Substitutions in a nanobody modelled against archaeal ribonuclease VapC

An arginine on a surface loop of VapC, a ribonuclease from Archaea, marks the site examined here. Beside it, helices present leucine and aromatic side chains among lysines and a glutamate. The binder is a nanobody (VHH) of 121 residues. All structures and effects described here are computed, and none has been confirmed by experiment.

Target sequence: MAIFIDTGLFLALYNAEDAHHQRSKELFKDALTGSLGRIYTSDYVIDEAITIIMVRTKQHNLAAELGKYLIESPRITKLTVDGDVFTEAWRIFQSLNDKFLSFTDCTSLALLEKHRLNQIMSFDHGFDGLTKRIA

Starting binder sequence: QVQLVESGGGLVQAGGSLRLSCAASGYTSSIESMGWFRQAPGKEREGVAAMEFGVEITLYADSVKGRFTISRDKGKNTVYLQMDSLKPEDTATYYCAALDGHPFSTDTDQWGQGTQVTVSS

Computed backbone of the complex, before any changes:
Amino acid sequence: MAIFIDTGLFLALYNAEDAHHQRSKELFKDALTGSLGRIYTSDYVIDEAITIIMVRTKQHNLAAELGKYLIESPRITKLTVDGDVFTEAWRIFQSLNDKFLSFTDCTSLALLEKHRLNQIMSFDHGFDGLTKRIA
Amino acid sequence: QVQLVESGGGLVQAGGSLRLSCAASGYTSSIESMGWFRQAPGKEREGVAAMEFGVEITLYADSVKGRFTISRDKGKNTVYLQMDSLKPEDTATYYCAALDGHPFSTDTDQWGQGTQVTVSS
Repeated sequence: MAIFIDTGLFLALYNAEDAHHQRSKELFKDALTGSLGRIYTSDYVIDEAITIIMVRTKQHNLAAELGKYLIESPRITKLTVDGDVFTEAWRIFQSLNDKFLSFTDCTSLALLEKHRLNQIMSFDHGFDGLTKRIA
Repeated sequence: QVQLVESGGGLVQAGGSLRLSCAASGYTSSIESMGWFRQAPGKEREGVAAMEFGVEITLYADSVKGRFTISRDKGKNTVYLQMDSLKPEDTATYYCAALDGHPFSTDTDQWGQGTQVTVSS
């Protein structure tokens, strides 16, 4: 059993004004108990999370704190978007022409398949019908 | 290397309170989570409470929810366990740990020496 966590979850955790802040804490608490298995994310998700929180809040210190946690936490396994994953994500993006999933979301779907992960913790309804979504 | 020192244990009557402290020293810059475990004689060590520092999330064993509170001093690597409404079944040696896995896993090698809590009827 395992859980992949996407960008929006981490953004909500680090911004007390986010509409999903309290829900994100509840969900991440469930993940921290081990009840959802090993916690995964990716280098592309980390990049997106740091960038978005920097742009939205204009607080470099908050972005650095988020980045430090995601990069250094021993409880989070960080998967790499390598050349094969990148190529597969591009194929997924092209095939999902009626969804509003970002390229990063498509890299997440490719990683889920490569690593045989079957669920994502995400507030993005675009994952519905593509993988099991925990929200 | 990290050194963990527990304090605050003692003898207390059922219904009473104690506050445990755990101070971390040494190379503490990598500590992102700390927790409290306990072990009664003849039993396995079990998780009691944990705190994930980066996200300020607290976790509790079902047996202590509503009675125990984990907290920390900002800017220090010190955590506390406030134990209220104590019961004889809380009698145990209480250990502090720096957590490098799931918060209630005992697969860490960063333990304190423990402090005894005894709750009398």

Numbering runs sequentially along each chain and follows no antibody scheme. In the starting model, the binder's CDR2 loop makes most of the contacts, lying against target Y14, K25, F28, K29, L32 and Y69 and reaching the loop arginine, R75. CDR1 sits near target K68 and E72, while CDR3 meets target L32 and R75. Each trial substitutes binder residues in the template, meaning the best design so far, and is compared with it.

Trial 1 combines S33A in CDR1 with H102Q in CDR3. Binder S33 grazes target R75, and binder H102 lightly touches target L32, G34 and G37. The variant should, by prediction, bind more avidly than the template, and both substitutions are carried forward. A33 still grazes the arginine, while Q102 brushes target L32, G34 and R75. These marginal contacts do not explain the gain, and neither substitution can be credited alone.

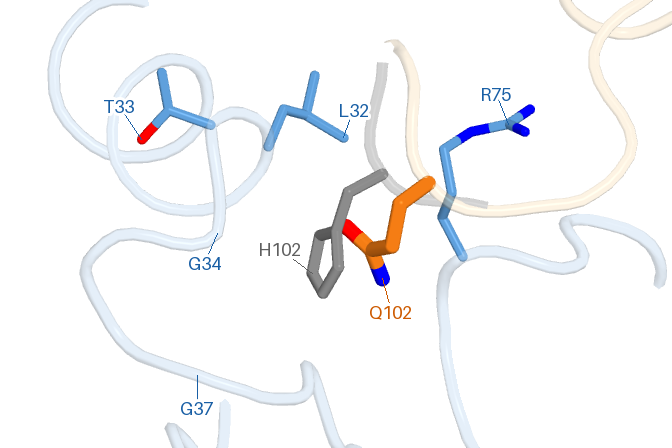
H102Q near target L32, G34, G37 and R75, with the old side chain gray, the new one orange and target residues blue. Dashes in these pictures mark polar contacts in a single prediction; the text counts only contacts that most of the models share.

Trial 2 pairs G54I and I57Y in CDR2. The backbone of binder G54 hydrogen-bonds to target Y14, and binder I57 rests against target F28, K29 and L32. This binder is computed to bind far more weakly, so the template stands. The pose shifts, placing I54 against target Y69 and Y57 against target K29 and T33. Binder E32 gains contacts with target Y69 and S73, but binder E52 loses its hold on Y69. The added bulk probably keeps CDR2 from seating as before, although either substitution could be responsible.

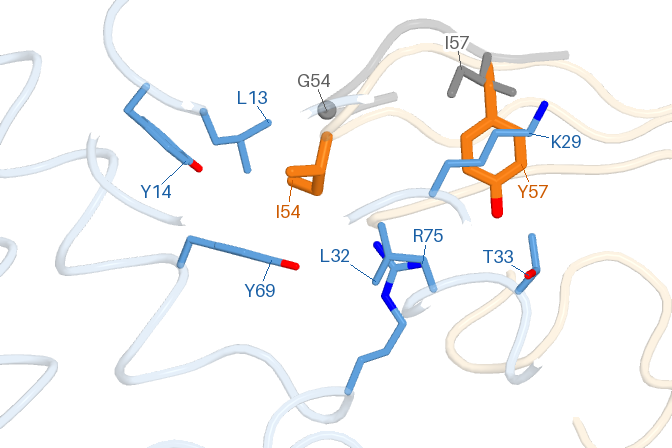
G54I and I57Y near target Y14, K29, L32, T33 and Y69, with the old binder laid onto the new pose.

Trial 3 makes E32F in CDR1, where the binder's glutamate lies close to the like charge of target E72. The substitution is predicted to enhance affinity and joins the template. F32 lies against target E72, S73 and P74, while binder L59 loses contact with target L32. Relief of charge repulsion is a likely cause, and the ring's new packing may contribute.

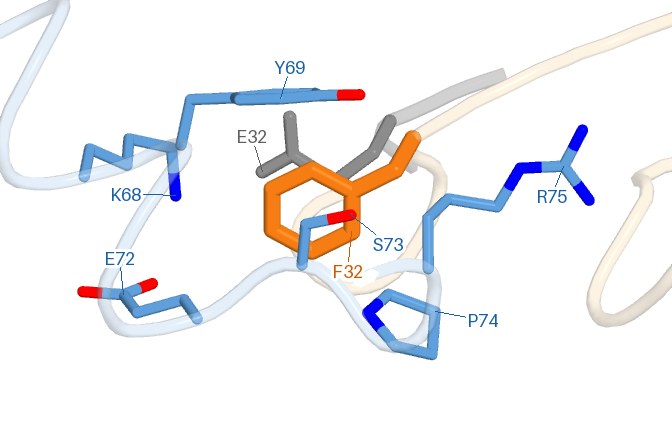
E32F beside target K68, E72, S73, P74 and R75.

Trial 4 introduces F32T, replacing the ring that lies on target E72, S73 and P74. In the model, this variant may well bind as tightly as the template, which keeps F32. The threonine touches target P74 and hydrogen-bonds to target R75, and binder V55 and L59 gain contacts with target L13 and L32, respectively. A small neutral residue seems able to stand in for the ring, suggesting that removal of the negative charge accounts for much of the earlier gain.

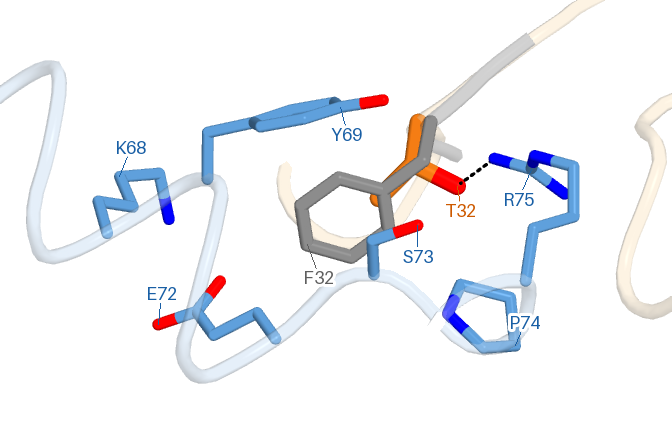
F32T beside target E72, S73, P74 and R75.

Trial 5 combines S29W and F32S in CDR1. Binder S29 only skims target K68, while F32 covers target E72, S73 and P74. Predicted binding is on par with the template, and neither substitution is retained. W29 finds no stable partner. S32 hydrogen-bonds to target R75, as does the backbone of binder L99, and binder L59 again meets target L32. As with threonine, polar contact may offset the lost packing, although the serine is not tested alone.

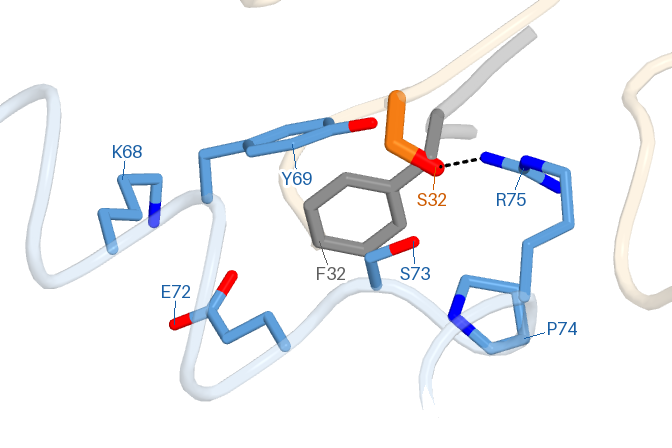
F32S beside target E72, S73, P74 and R75.

Trial 6 makes G101W in CDR3, at a glycine whose backbone hydrogen-bonds to target R75. The expectation is that this weakens binding, and the glycine stays. W101 preserves the backbone bond, and binder F32 and L59 even gain contacts with target Y69 and L32, respectively. The contacts therefore do not account for the loss. One possibility is that the loop accommodates a large, rigid ring poorly.

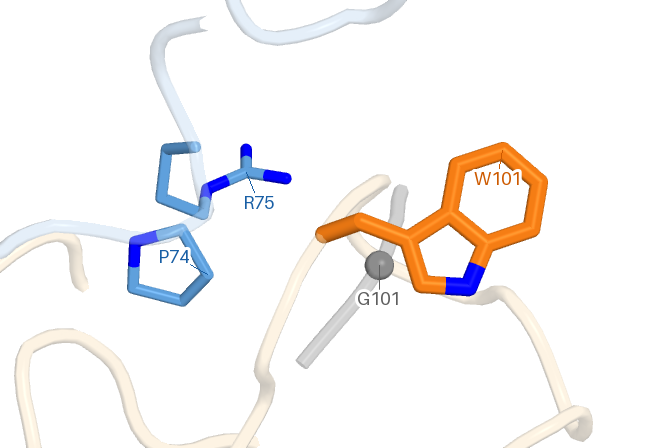
G101W near target P74 and R75.

Trial 7 introduces F53Y in CDR2, where the binder's phenylalanine makes only glancing contact with target Y69. The variant should bind about as avidly as the template in the model and is not adopted. Y53 touches the same residue just as lightly, so the added hydroxyl apparently finds no useful partner.

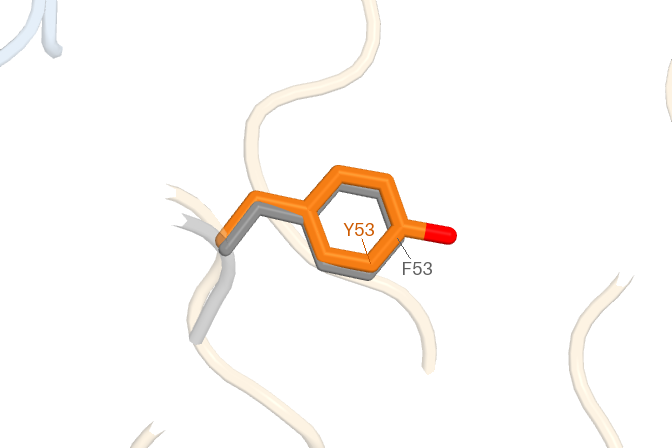
F53Y, with no target residue close enough to be drawn.

Trial 8 pairs T58S in CDR2 with L99P in CDR3. The backbone of binder T58 hydrogen-bonds to target K29, while binder L99 has no persistent target contact in this template. This binder is computed to bind more strongly and becomes the template. S58 only grazes K29, but the backbones of binder P99 and D100 now hydrogen-bond to target R75. In CDR1, the S29 backbone bonds to target K68, and F32 reaches target Y69. Proline restricts backbone motion and may hold CDR3 in a shape suited to the arginine, but its effect cannot be separated from that of T58S.

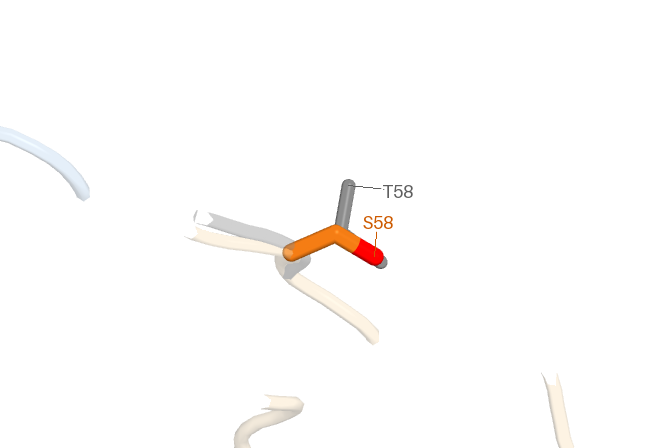
T58S, with no target residue close enough to be drawn.

Trial 9 makes D100T in CDR3, where the binder's aspartate bonds to target R75 through its backbone. The substitution is predicted to be neutral for affinity, and D100 remains. T100 merely brushes target P74 and R75. Neither the negative charge nor that backbone bond appears essential.

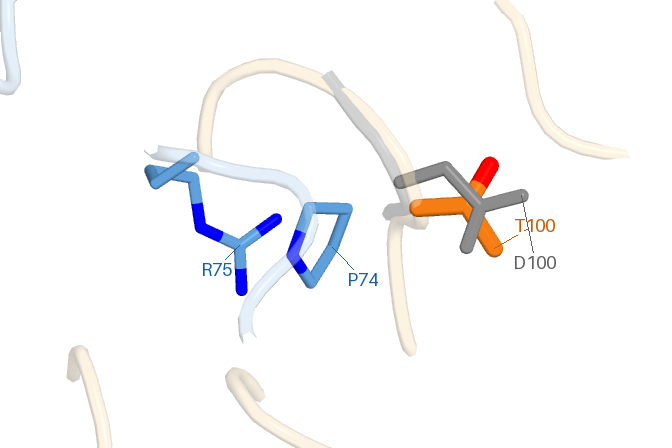
D100T near target P74 and R75.

Trial 10 introduces E52R in CDR2. Binder E52 lies against target L32, Y69 and R75, forming a hydrogen bond with the tyrosine and a salt bridge with the arginine. The prediction is that this variant binds far less tightly, and it is set aside. No reliable pose emerges, so its contacts cannot be described. The likely cause is loss of the glutamate's polar interactions, compounded by a longer, positive side chain facing R75.

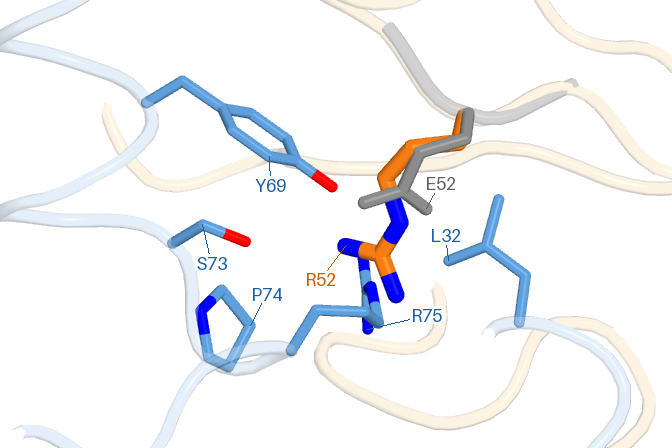
E52R near target L32, Y69 and R75, with the variant laid onto the earlier design's pose.

Trial 11 makes F32E, restoring the starting residue where the binder's ring now spans target K68, Y69, E72, S73 and P74. The variant is expected to show much weaker binding, and F32 is kept. The packing disappears, and the glutamate again sits near target E72. Binder P103 gains contact with target R75, while binder D100 loses its bond to it. Since neutral replacements are tolerated in an earlier template, charge repulsion is the most plausible explanation.

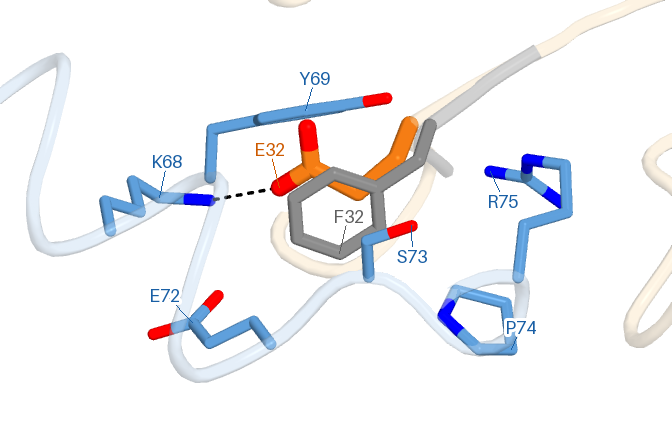
F32E beside target K68, Y69, E72, S73 and P74.

Trial 12 combines F53V and V55S in CDR2. Binder F53 skims target Y69, and binder V55 nestles among target Y14, F28 and Y69. The pair is predicted to weaken binding greatly and is not carried forward. V53 has no lasting contact, and S55 touches target L13 in place of the aromatic rings. Binder E52 loses its packing against target Y69 and R75, and binder D100 loses its bond to R75, though binder P103 gains contact there. A small polar serine probably suits the aromatic pocket poorly, but F53V may share responsibility.

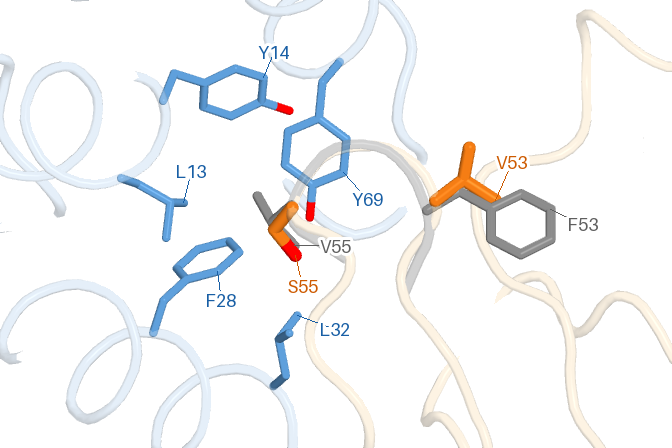
F53V and V55S near target L13, Y14, F28, L32 and Y69.

Trial 13 introduces E52I, replacing the binder glutamate that bonds to target Y69 and R75 and touches target L32. By prediction, the variant should bind far less avidly, and the template is unchanged. I52 still lies against L32 and Y69, but the hydrogen bond and salt bridge are gone, as is the bond from binder D100 to R75. Nonpolar packing seems unable to replace the carboxylate.

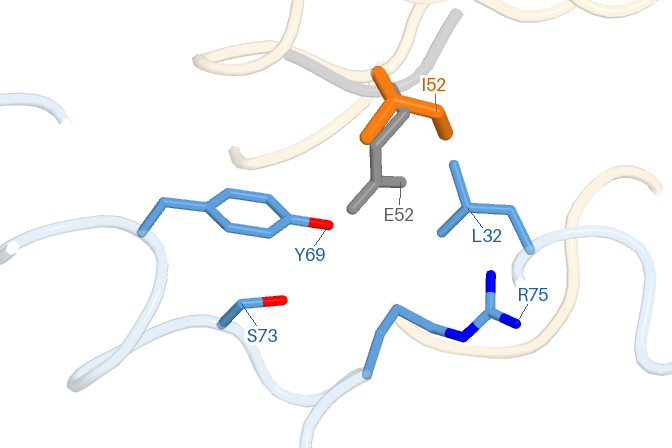
E52I among target L32, Y69, S73 and R75.

Trial 14 makes E52P at the same binder position, where glutamate links target L32, Y69 and R75. This binder is computed to bind far more weakly and is not retained. P52 makes only faint contact with L32 and Y69. Binder V55 gains target L13, but binder S29 and F32 lose target K68, and F32 also loses Y69. The missing carboxylate is again the likely cause, and proline may additionally distort the backbone.

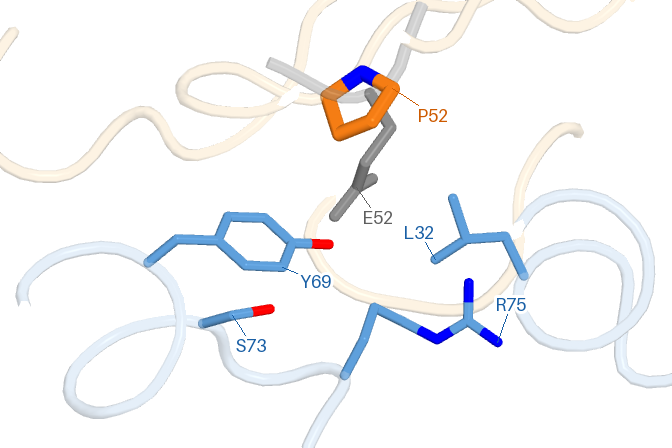
E52P among target L32, Y69, S73 and R75.

Trial 15 introduces V55M, at the binder valine seated among target Y14, F28 and Y69. The substitution is predicted to reduce affinity sharply, and V55 stays. M55 keeps those partners and adds target L13, so the contacts alone do not explain the result. Together with the serine variant, it suggests a pocket that favors a compact hydrophobic side chain over either a longer or a polar one.

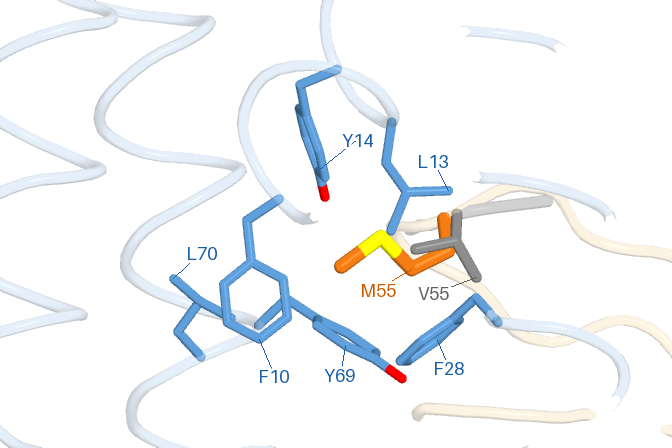
V55M among target L13, Y14, F28 and Y69.

Trial 16 makes P103L in CDR3, where the binder's proline rests on target L32. In the model, this variant may well bind more tightly, and it becomes the template. L103 lies against target R75 instead. The backbone of binder F32 gains a hydrogen bond to R75, binder E52 gains one to target S73, and binder L59 reaches target T33, while binder D100 loses its bond to R75. Leucine may cover the nonpolar stretch of the arginine side chain and help the neighboring loops settle around it.

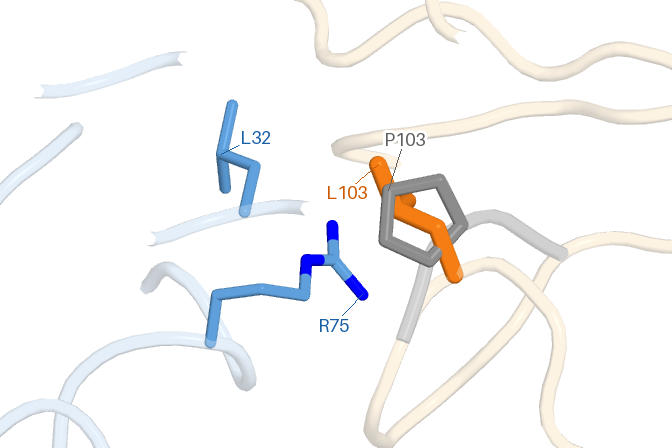
P103L near target L32 and R75.

Trial 17 introduces G101K, at the binder glycine whose backbone bonds to target R75. Binding is expected to be on par with the template, which retains G101. K101 keeps the backbone bond and adds no side-chain contact. A flexible lysine can presumably turn toward solvent more easily than the tryptophan tried in an earlier template.

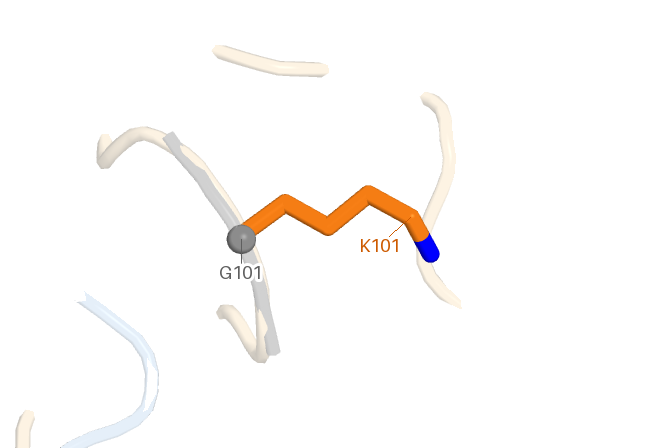
G101K, with no target residue close enough to be drawn.

Trial 18 makes D100I, where the binder's aspartate now only brushes target P74 and R75. The prediction is that binding stays essentially unchanged, and the substitution is not adopted. I100 touches the same residues just as lightly. As with threonine, the result suggests that this side chain contributes little.

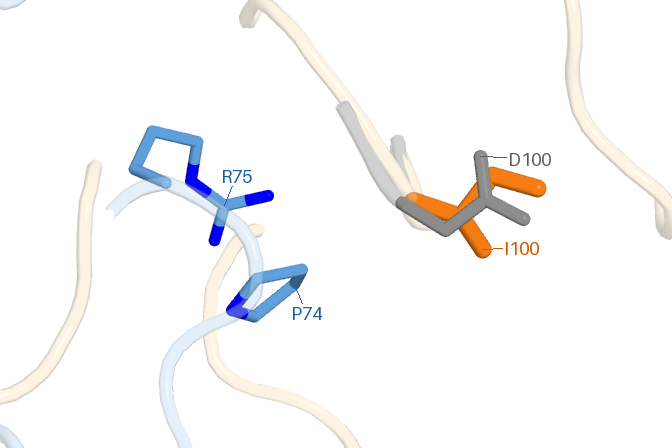
D100I near target P74 and R75.

The best design overall is the template from trial 16, carrying E32F, S33A, T58S, L99P, H102Q and P103L. Its interface is modelled with confidence, and it is predicted to bind far more strongly than the starting binder.

Final binder sequence: QVQLVESGGGLVQAGGSLRLSCAASGYTSSIFAMGWFRQAPGKEREGVAAMEFGVEISLYADSVKGRFTISRDKGKNTVYLQMDSLKPEDTATYYCAAPDGQLFSTDTDQWGQGTQVTVSS

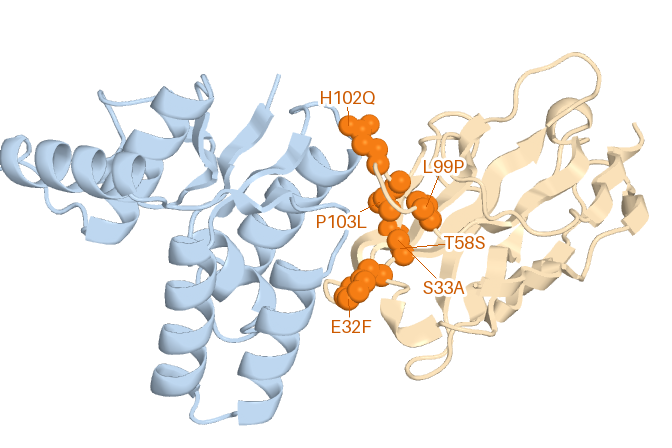
The whole final complex, with the target pale blue, the binder pale orange and the side chains that differ from the start shown as orange spheres.

The predictions favor a binder that surrounds target R75. Glutamate at binder position 52 supplies the salt bridge and also hydrogen-bonds to target Y69 and S73. Leucine at binder position 103 packs along the arginine, and the backbones of binder F32, P99 and G101 hydrogen-bond to it. On the neighboring helices, the models favor a compact valine at binder position 55 among target Y14, F28 and Y69. Binder G54 bonds to Y14 through its backbone, and the aliphatic I57 and L59 cover the surface around target K29 and L32. Binder position 32, facing target E72, is best left uncharged, with phenylalanine retained and threonine comparable where tested.

The predictions disfavor arginine, isoleucine or proline at binder position 52, glutamate at 32, methionine at 55 and tryptophan at 101. They also disfavor enlarging binder residues 54 and 57 together or shrinking 53 and 55 together. Binder position 100 tolerates varied side chains, 53 accepts tyrosine and 101 accepts lysine, all without a predicted gain.